A tyrosine sat at one side of this site, near the target's N-terminal strand and a helix close to its C-terminus. The target was a LysR family transcriptional regulator from Gammaproteobacteria, possibly just one domain of it, and its partner was a 64-residue minibinder.

The target sequence: MDLVIIGEQSLHNEYDFQFYWLYREPLLLAMPSSHPGSLKEKVSLTDVSDLPLFWFSRNANPVFYDKCENYFQQLPFLLKRCKEPDDSLVMLSSISRGKGIALMPRSMCIFNQKGLCYRELDEVAAQSLNIDVYAAIRKHETKEIVINGLNSLLNRKGV

The starting binder: ELPIFFFPTPSKGFVIVVVLSDDDTGRARLSIFDFNGRLIRELDNLTDEEVARVLRELVRRLRQ

Structure prediction before any mutation:
């Protein structure tokens, strides 16, 4: 593994890798297209408060979990949560049948199926519910092709 | 167009592994894997300029 593009993680500095910020990825709301909240272009979690959020255990990504939790604690309602199915396509199928919602990086909102839609979050939620994306290479990487590849991702001219 | 497969799980985010290697002629191979280790795309016989172009295009598509 020479070069990786990865979302923010709890163990960012515990590996023999150096991380370089690329861009911030918004989270979209995966929701039933039959839900009245889908009529809005930008949806708040309050608009879908009747549906549980498919969510993960803290141990999977503690830093990202805690960032999201800080926002969830500010909601004016009790956010219901249920365990994510092991298979993401099963989760999306459940959402399409009105069983819940999910928060997903925009770049991962690529599956089209009947009954499923993706919506932007309102601006307040979007400021908190996002994921930073990094490029990573070995701290002592000497291969010129890897270093040049990284520089291309960072949009650095001629370095 | 570069095909990109992402598996939508909030806990995993997304991971794209790019493997860069060069051969005896100084030409590169670029392999792109999803976070499950599935090969999405492999490009052979690339110059350094072509590698740079592919990587810039990859990030551009991710940002849209």
């Amino acid at each position: 593994m020479d070069l990786v593009i990865i979302g923010e993680q709890s163990l960012h500095n515990e590996y023999d890798f150096q991380f370089y910020w690329l861009y911030r990825e918004p989270l979209l709301l995966a929701m039933p297209s039959s839900h009245p909240g889908s009529l809005k272009e930008k949806v708040s979690l309050t608009d879908v408060s009747d549906l549980p959020l498919f969510w993960f255990s803290r141990n999977a990504n503690p830093v990202f979990y805690d960032k999201c939790e800080n926002y969830f604690q500010q909601l004016p309602f009790l956010l219901k949560r249920c365990k994510e199915p092991d298979d993401s396509l099963v989760m999306l199928s459940s959402i399409s049948r009105g069983k819940g919602i999910a928060l997903m990086p925009r770049s991962m909102c690529i599956f089209n199926q009947k009954g499923l839609c993706y919506r932007e979050l309102d601006e307040v939620a979007a400021q908190s519910l996002n994921i930073d994306v990094y490029a990573a290479i070995r701290k002592h990487e000497t291969k010129e092709i890897v270093i040049n590849g990284l520089n291309s991702l960072l949009n650095r001219k001629g370095v | 167009e570069l095909p990109i497969f992402f598996f939508p799980t909030p806990s995993k985010g997304f991971v794209i592994v790019v493997v860069l290697s060069d051969d005896d002629t100084g030409r590169a191979r670029l392999s792109i894997f999803d976070f499950n280790g599935r090969l999405i795309r492999e490009l052979d016989n690339l110059t350094d300029e072509e590698v740079a172009r592919v990587l810039r295009e990859l990030v551009r598509r991710l940002r849209q």

That tyrosine was the target's Tyr23, and the end of the binder's helix rested against it. The binder's first strand paired with the target's N-terminal strand, and the preceding loop reached toward target Phe56 and Met108. Every structure and outcome here was computed, with no affinity measurement behind it. Each mutant carried substitutions in the current lead and was compared with that lead.

## Mutant 1

We began with F7V+V18L+A52N. Binder Phe7 grazed target Met108, Val18 paired its backbone with target Leu3, and Ala52 brushed target Ser152. Predicted affinity decreased. The mutant could not be placed reliably, so there were no new contacts to explain why.

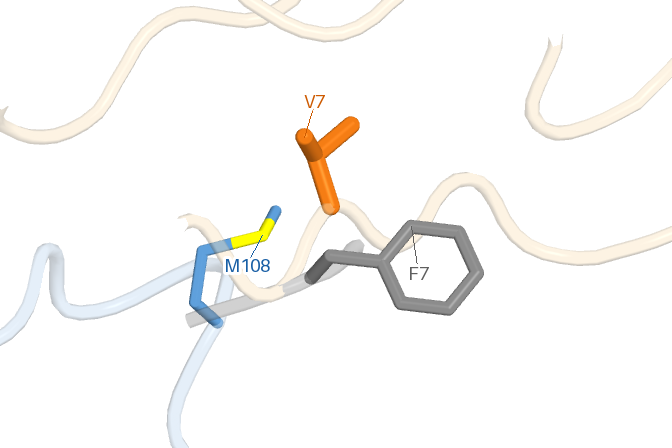
F7V is shown near target Met108, with the old side chain gray, the new one orange and target residues blue. Throughout, dashed lines are the polar contacts of just the one model drawn; the text goes by what most predictions agree on, which may be fewer bonds.

## Mutant 2

In S11G+V15A, the binder's loop serine had leaned on target Phe56 and its strand valine on target Ile6. Predicted affinity was essentially unchanged. Gly11 only skimmed target Phe56 and Ala60, while Ala15 still reached Ile6, suggesting that a methyl group was enough there.

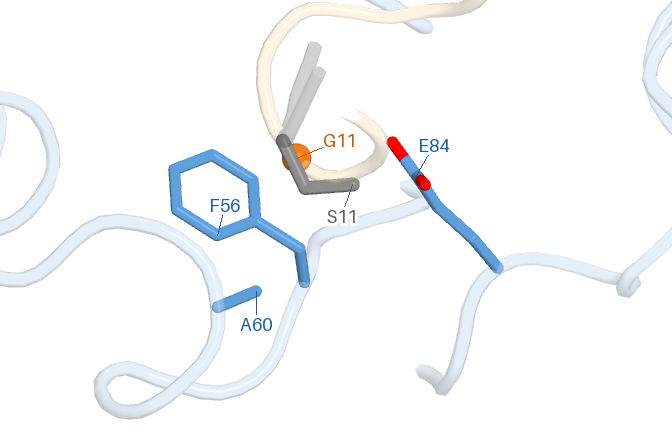
S11G is shown with target Phe56, Ala60 and Glu84.

## Mutant 3

Next came F6H+A28V+A52L. Binder Phe6 lay against target Met108, while Ala28 and Ala52 lightly touched target Ile145 and Ser152, respectively. The calculation had no real preference. His6 held no steady contact, Val28 stayed peripheral, and Leu52 settled against target Asn148 and Ser152. A gain on the helix may have offset a loss in the loop.

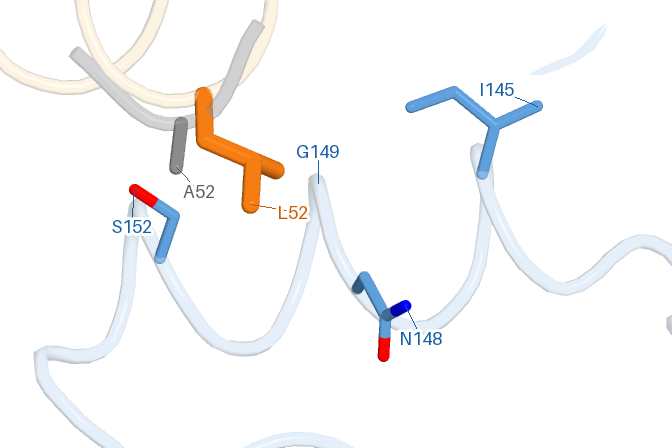
A52L is shown with target Ile145, Asn148, Gly149 and Ser152.

## Mutant 4

V18I+D48E changed binder Val18, paired with target Leu3, and Asp48, which just reached target Ile145 and Asn148. Predicted affinity increased, and this became the current lead.

In a shifted pose, Ile18 met target Met1. Glu48 lay along target Glu144, Ile145 and Asn148, hydrogen-bonding to the last, and binder Lys12 formed a salt bridge with target Glu84. Glutamate's extra reach may have helped despite the like charge of Glu144, though neither substitution was tested alone.

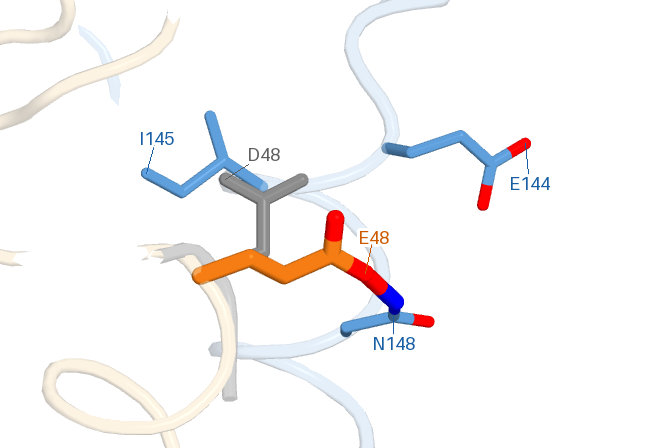
D48E is shown with target Glu144, Ile145 and Asn148, with the old binder laid onto the new pose.

## Mutant 5

Both residues changed in I16W+L58D touched target Ile5, binder Ile16 through backbone pairing and packing, and Leu58 only lightly. The calculation strongly disfavored the mutant and found no convincing pose. A bulky indole could have crowded the paired strands, or a carboxylate could have been costly beside a hydrophobic side chain.

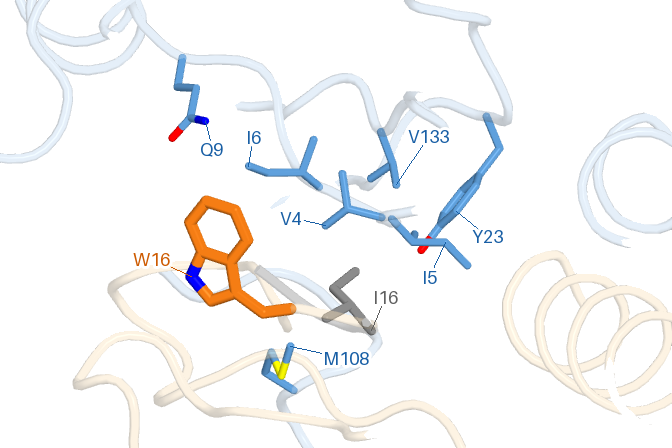
I16W, laid onto the earlier pose, is shown with target residues including Ile5, Tyr23 and Met108.

## Mutant 6

Before L2I+V19D, binder Leu2 touched target Met1, and Val19 paired with target Asp2 and Leu3. By the model, binding was about as likely as before. The pose moved, Ile2 lost steady contact, and Asp19 hydrogen-bonded to the backbone of target Met1 and Asp2. Those bonds may have compensated for the lost pairing and for bringing two aspartates together.

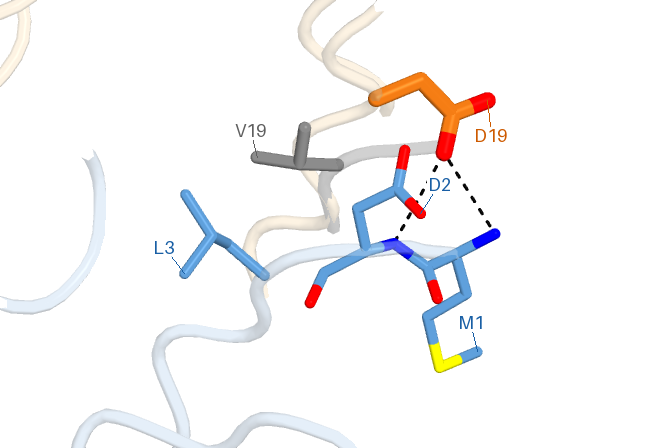
V19D is shown with target Met1, Asp2 and Leu3.

## Mutant 7

V17I+L55V added a carbon at binder Val17, then paired with target Ile5, and removed one from Leu55, which sat on target Gly149 and Leu153. Predicted affinity fell sharply, and no dependable complex emerged. Valine may have been too short to reach the target helix, although the strand change could have contributed.

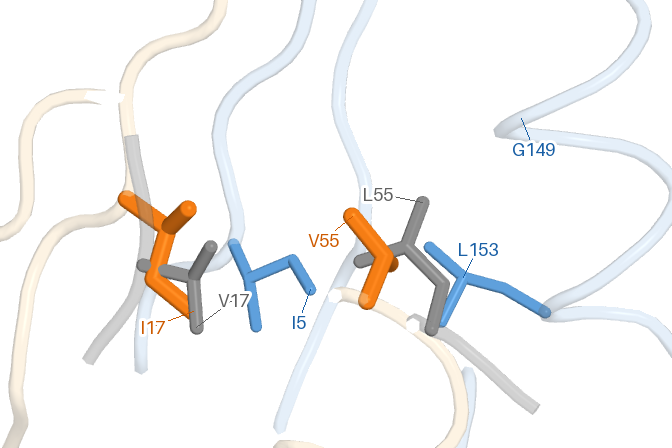
V17I and L55V are shown with target Ile5, Gly149 and Leu153.

## Mutant 8

F14Y+E48Y introduced two tyrosines. Binder Phe14 paired with target Gly7 and touched Pro105 and Ile131, while Glu48 lay along target Glu144, Ile145 and Asn148. Predicted affinity hardly moved. In an altered pose, Tyr14 kept the pairing and hydrogen-bonded to target Tyr23, whereas Tyr48 retained only target Ile145. One polar contact had perhaps been traded for another.

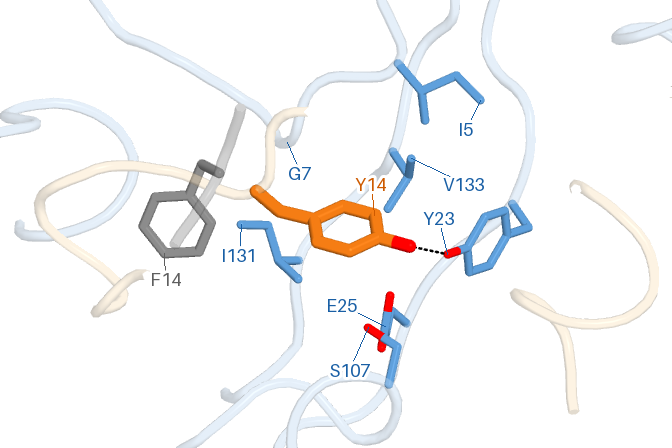
F14Y is shown with target residues including Gly7, Tyr23 and Val133.

## Mutant 9

V17F+V19D+L20I reworked the binder's first strand. Val17 paired with target Ile5, Val19 paired with target Asp2 and Leu3, and Leu20 grazed target Met1 and Asp2. The calculation favored this mutant, which became the current lead.

The pose shifted, and binder Ile18 took over the pairing with target Asp2 and Leu3. Phe17 covered target Met1 and Val4, and Asp19 touched Met1. Ile20 made backbone hydrogen bonds to target Asp2 and Lys143 while nestling against Ile145 and Val146. The realigned strand probably fitted better, but no single substitution could take the credit.

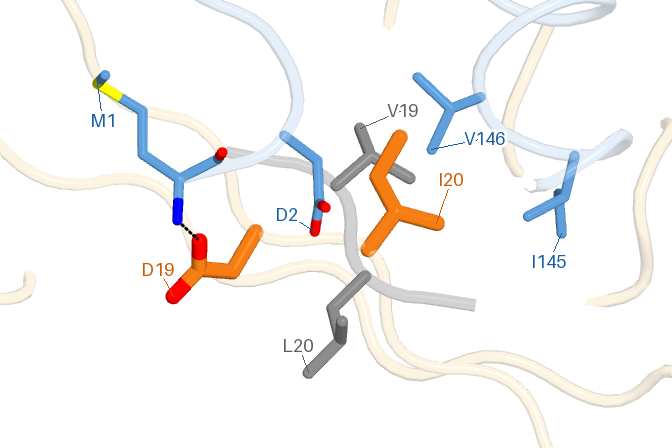
L20I and V19D are shown with target Met1, Asp2, Ile145 and Val146, with the old binder laid onto the new pose.

## Mutant 10

T9V+I16V altered binder Thr9, in light contact with target Glu84, Ser88 and Met108, and Ile16, now paired with target Ile5. The mutant was less likely to bind, by the model. Val16 preserved the backbone pairing, and Val9 only brushed target Glu84. Such small contact changes did not clearly explain the result.

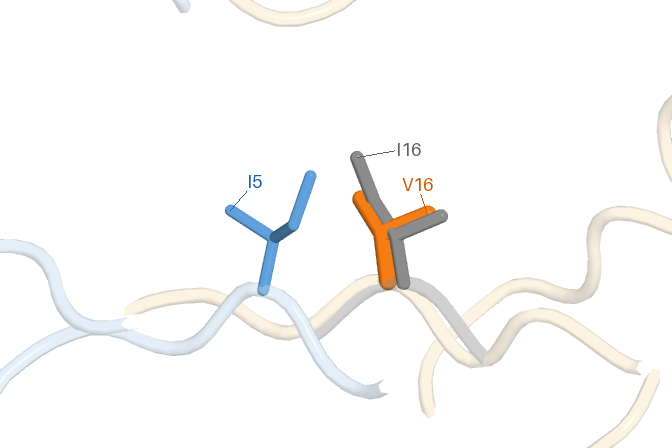
I16V is shown with target Ile5.

## Mutant 11

With P10V+L55Y, we changed binder Pro10, resting on target Phe64 and Pro105, and Leu55, resting on target Gly149 and Leu153. Predicted affinity dropped steeply, and the binder's placement was uncertain. Tyrosine may have been too large for the space between the helices, and losing proline may have loosened the loop.

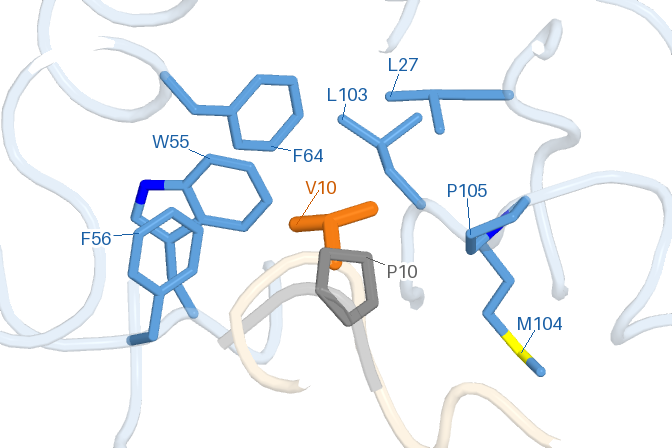
P10V is shown with target residues including Trp55, Phe56, Phe64 and Pro105.

## Mutant 12

Then came I4V+I16V+L55F. Binder Ile4 skimmed target Ile110, Ile16 paired with target Ile5, and Leu55 met target Gly149 and Leu153. The model judged binding far less likely.

Val4 had no steady contact, and Val16 stayed paired. Phe55 touched more of the target, adding Leu3 and Ser152, but binder Glu48 lost its packing against target Ile145 and Asn148. The ring may have wedged the helices apart, though I16V had already appeared in a disfavored mutant.

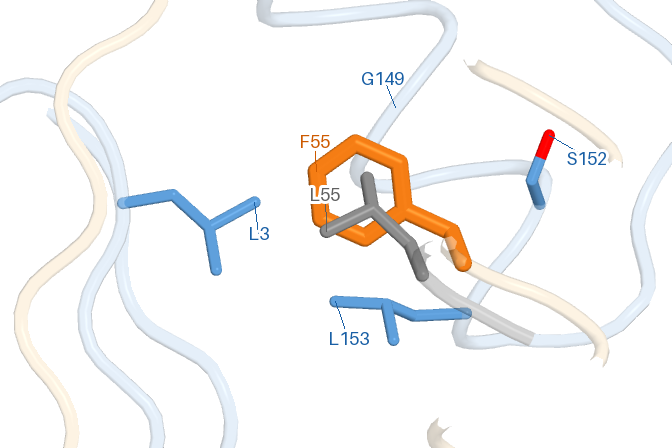
L55F is shown with target Leu3, Gly149, Ser152 and Leu153.

## Mutant 13

D19K+V59E changed charges. Binder Asp19 touched target Met1 near Asp2, and Val59 lay against target Tyr23 and Leu153. The calculation disfavored the pair. Despite its complementary charge, Lys19 made only glancing contact with target Met1 and Asp2. Glu59 kept target Leu153 but lost Tyr23, and a carboxylate plausibly suited that hydrophobic patch poorly.

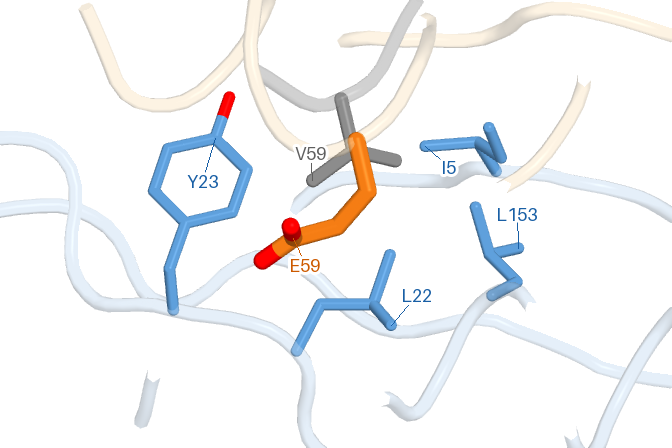
V59E is shown with target Ile5, Leu22, Tyr23 and Leu153.

## Mutant 14

V15A+R41A trimmed binder Val15, which touched target Ile6, and Arg41, which had no steady partner on the target. Predicted affinity rose, making this the current lead. Ala15 still touched target Ile6, and Ala41 remained outside the interface, so the contacts offered no explanation. V15A had been neutral alongside S11G, but in a different lead.

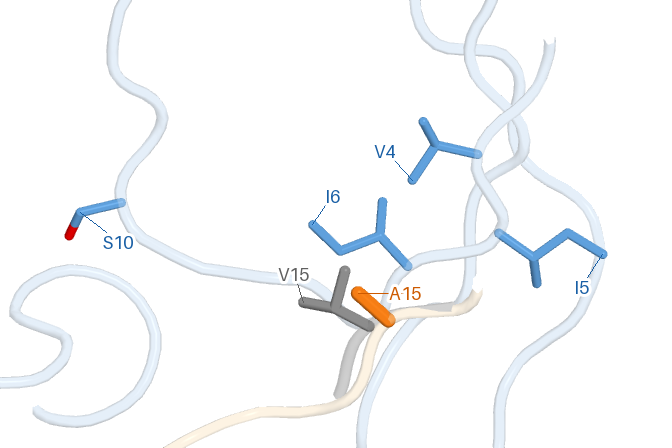
V15A is shown with target Val4, Ile5, Ile6 and Ser10.

## Mutant 15

P10L+S11E returned to the loop, where binder Pro10 touched target Phe64, and Ser11 touched target Phe56 and hydrogen-bonded to Glu84. Predicted affinity held roughly level. Leu10 spread across target Trp55, Phe56, Phe64 and Pro105. Glu11 reached target Phe56 and Ala60 and made a backbone hydrogen bond to Glu84, but repulsion between the glutamates may have cancelled the extra packing.

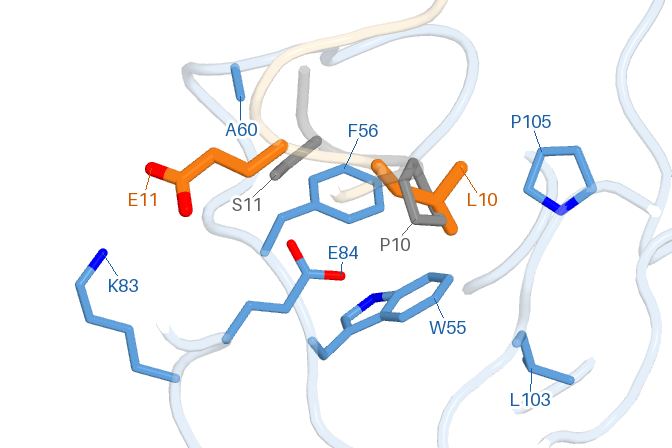
P10L and S11E are shown with target residues including Trp55, Phe56, Glu84 and Pro105.

## Mutant 16

In P10L+A52L+L62E, binder Pro10 had touched target Phe64, Ala52 had grazed target Ser152, and Leu62 had rested on target Ile5. The calculation came out heavily against it.

The pose changed, leaving Leu10 without a steady partner and Leu52 just brushing target Gly149. Glu62 lay by target Tyr23 and Ser107, close to the like charge of Glu25. Since both leucine substitutions had appeared in neutral mutants, the new glutamate was the likeliest cause.

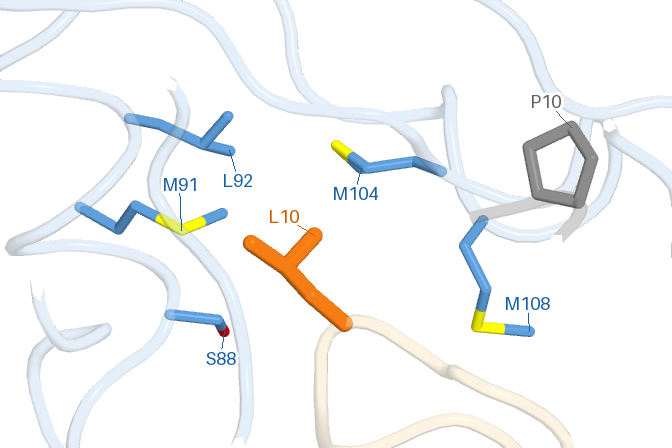
P10L is shown with target residues including Ser88, Met104 and Met108, with the old binder laid onto the new pose.

## Mutant 17

I20L+L55I exchanged isomers. Binder Ile20 hydrogen-bonded through backbone to target Asp2 and Lys143 and touched Asp2, Ile145 and Val146, while Leu55 sat on target Gly149 and Leu153. Predicted affinity decreased greatly.

Leu20 kept most of those contacts. Ile55 touched target Leu3 and Leu153 but left Gly149, and binder Val59 lost target Tyr23. Branching closer to the backbone at position 55 may have unsettled the helix packing, though I20L could have shared the blame.

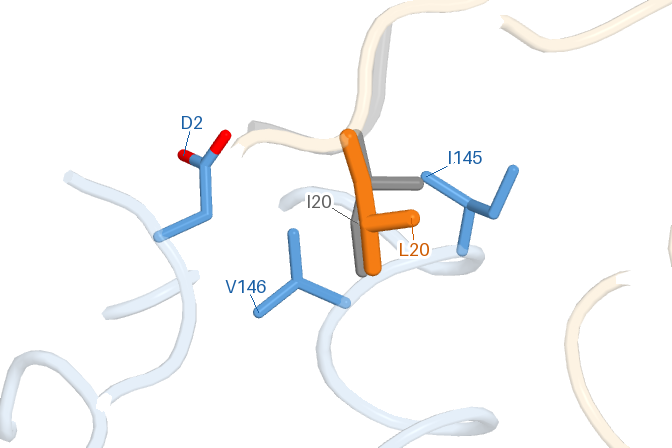
I20L is shown with target Asp2, Ile145 and Val146.

## Mutant 18

K12R+F14Y changed binder Lys12, hydrogen-bonded to the backbone of target Asp86, and Phe14, which paired with target Gly7 and touched Val133. The model rated binding about equally likely. Arg12 lost its bond and merely skimmed target Gln9. Tyr14 stayed paired and hydrogen-bonded to target Tyr23 and Glu25, so its hydroxyl again seemed to be accommodated without a net gain.

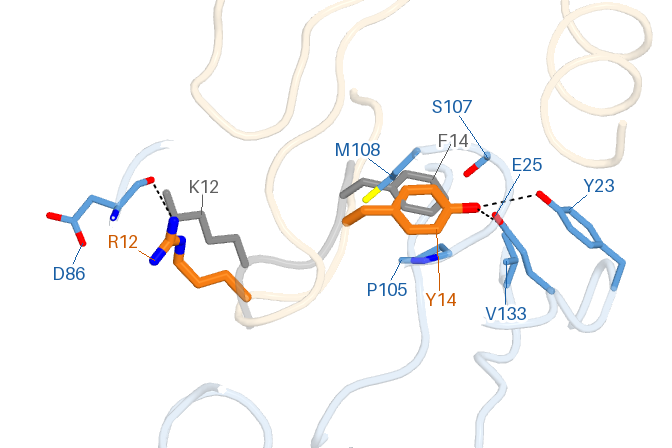
F14Y and K12R are shown with target residues including Tyr23, Glu25, Asp86 and Val133.

## Mutant 19

D22Q+L58T replaced binder Asp22, at the fringe of target Ile145, and Leu58, which rested on target Ile5. By the model, the mutant was more likely to bind, and it became the current lead.

Gln22 lay against target Ile145, while Thr58 only grazed target Ile5. In the loop, binder Phe6 gained target Ile110, and Phe7 gained target Glu25 and Pro105. A longer, neutral side chain may have suited Ile145 better than aspartate, though the loop contacts could also have mattered.

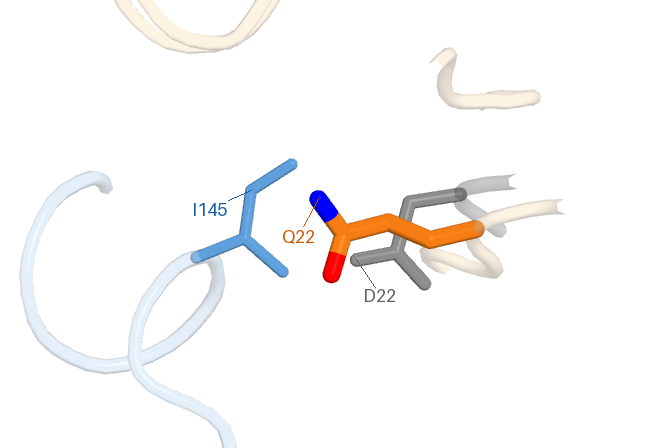
D22Q is shown with target Ile145.

## What the target wanted

That lead was the best overall, with a confidently modelled interface and far higher predicted affinity than the start. It carried V15A+V17F+V18I+V19D+L20I+D22Q+R41A+D48E+L58T.

The final binder: ELPIFFFPTPSKGFAIFIDISQDDTGRARLSIFDFNGRLIAELDNLTEEEVARVLRETVRRLRQ

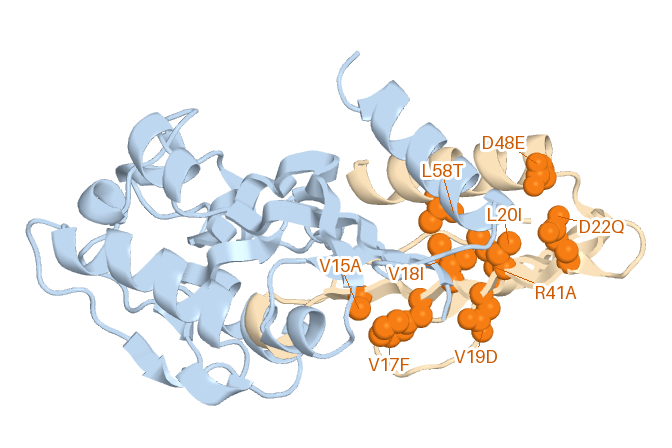
The final complex is shown with the target pale blue, the binder pale orange and the side chains that differ from the start as orange spheres.

The predictions favored a binder strand paired along the target's N-terminus, with Phe14 opposite target Gly7, Ile16 opposite Ile5, and Ile18 opposite Asp2 and Leu3. Position 14 accepted either phenylalanine or tyrosine, alanine sufficed at 15, and aspartate was tolerated at 19. Binder Phe17 covered target Met1 and Val4, while Ile20, Gln22, Glu48 and Val51 gathered around target Ile145.

On the binder's helix, the calculation favored aliphatic side chains of the right shape, with Leu55 against target Gly149 and Leu153, and Val59 against target Tyr23 and Leu153. Every mutant that replaced Leu55 fared far worse in prediction, although each also carried other changes. The loop was more forgiving, and it finished with binder Phe7 and Pro10 around target Pro105, and Ser11 hydrogen-bonded to target Glu84.

With the same caution about combined substitutions, the predictions argued for keeping Leu55, for avoiding both valine and tryptophan at binder position 16, and for keeping acidic side chains out of binder positions 58, 59 and 62, which faced target Ile5, Tyr23 and Leu153.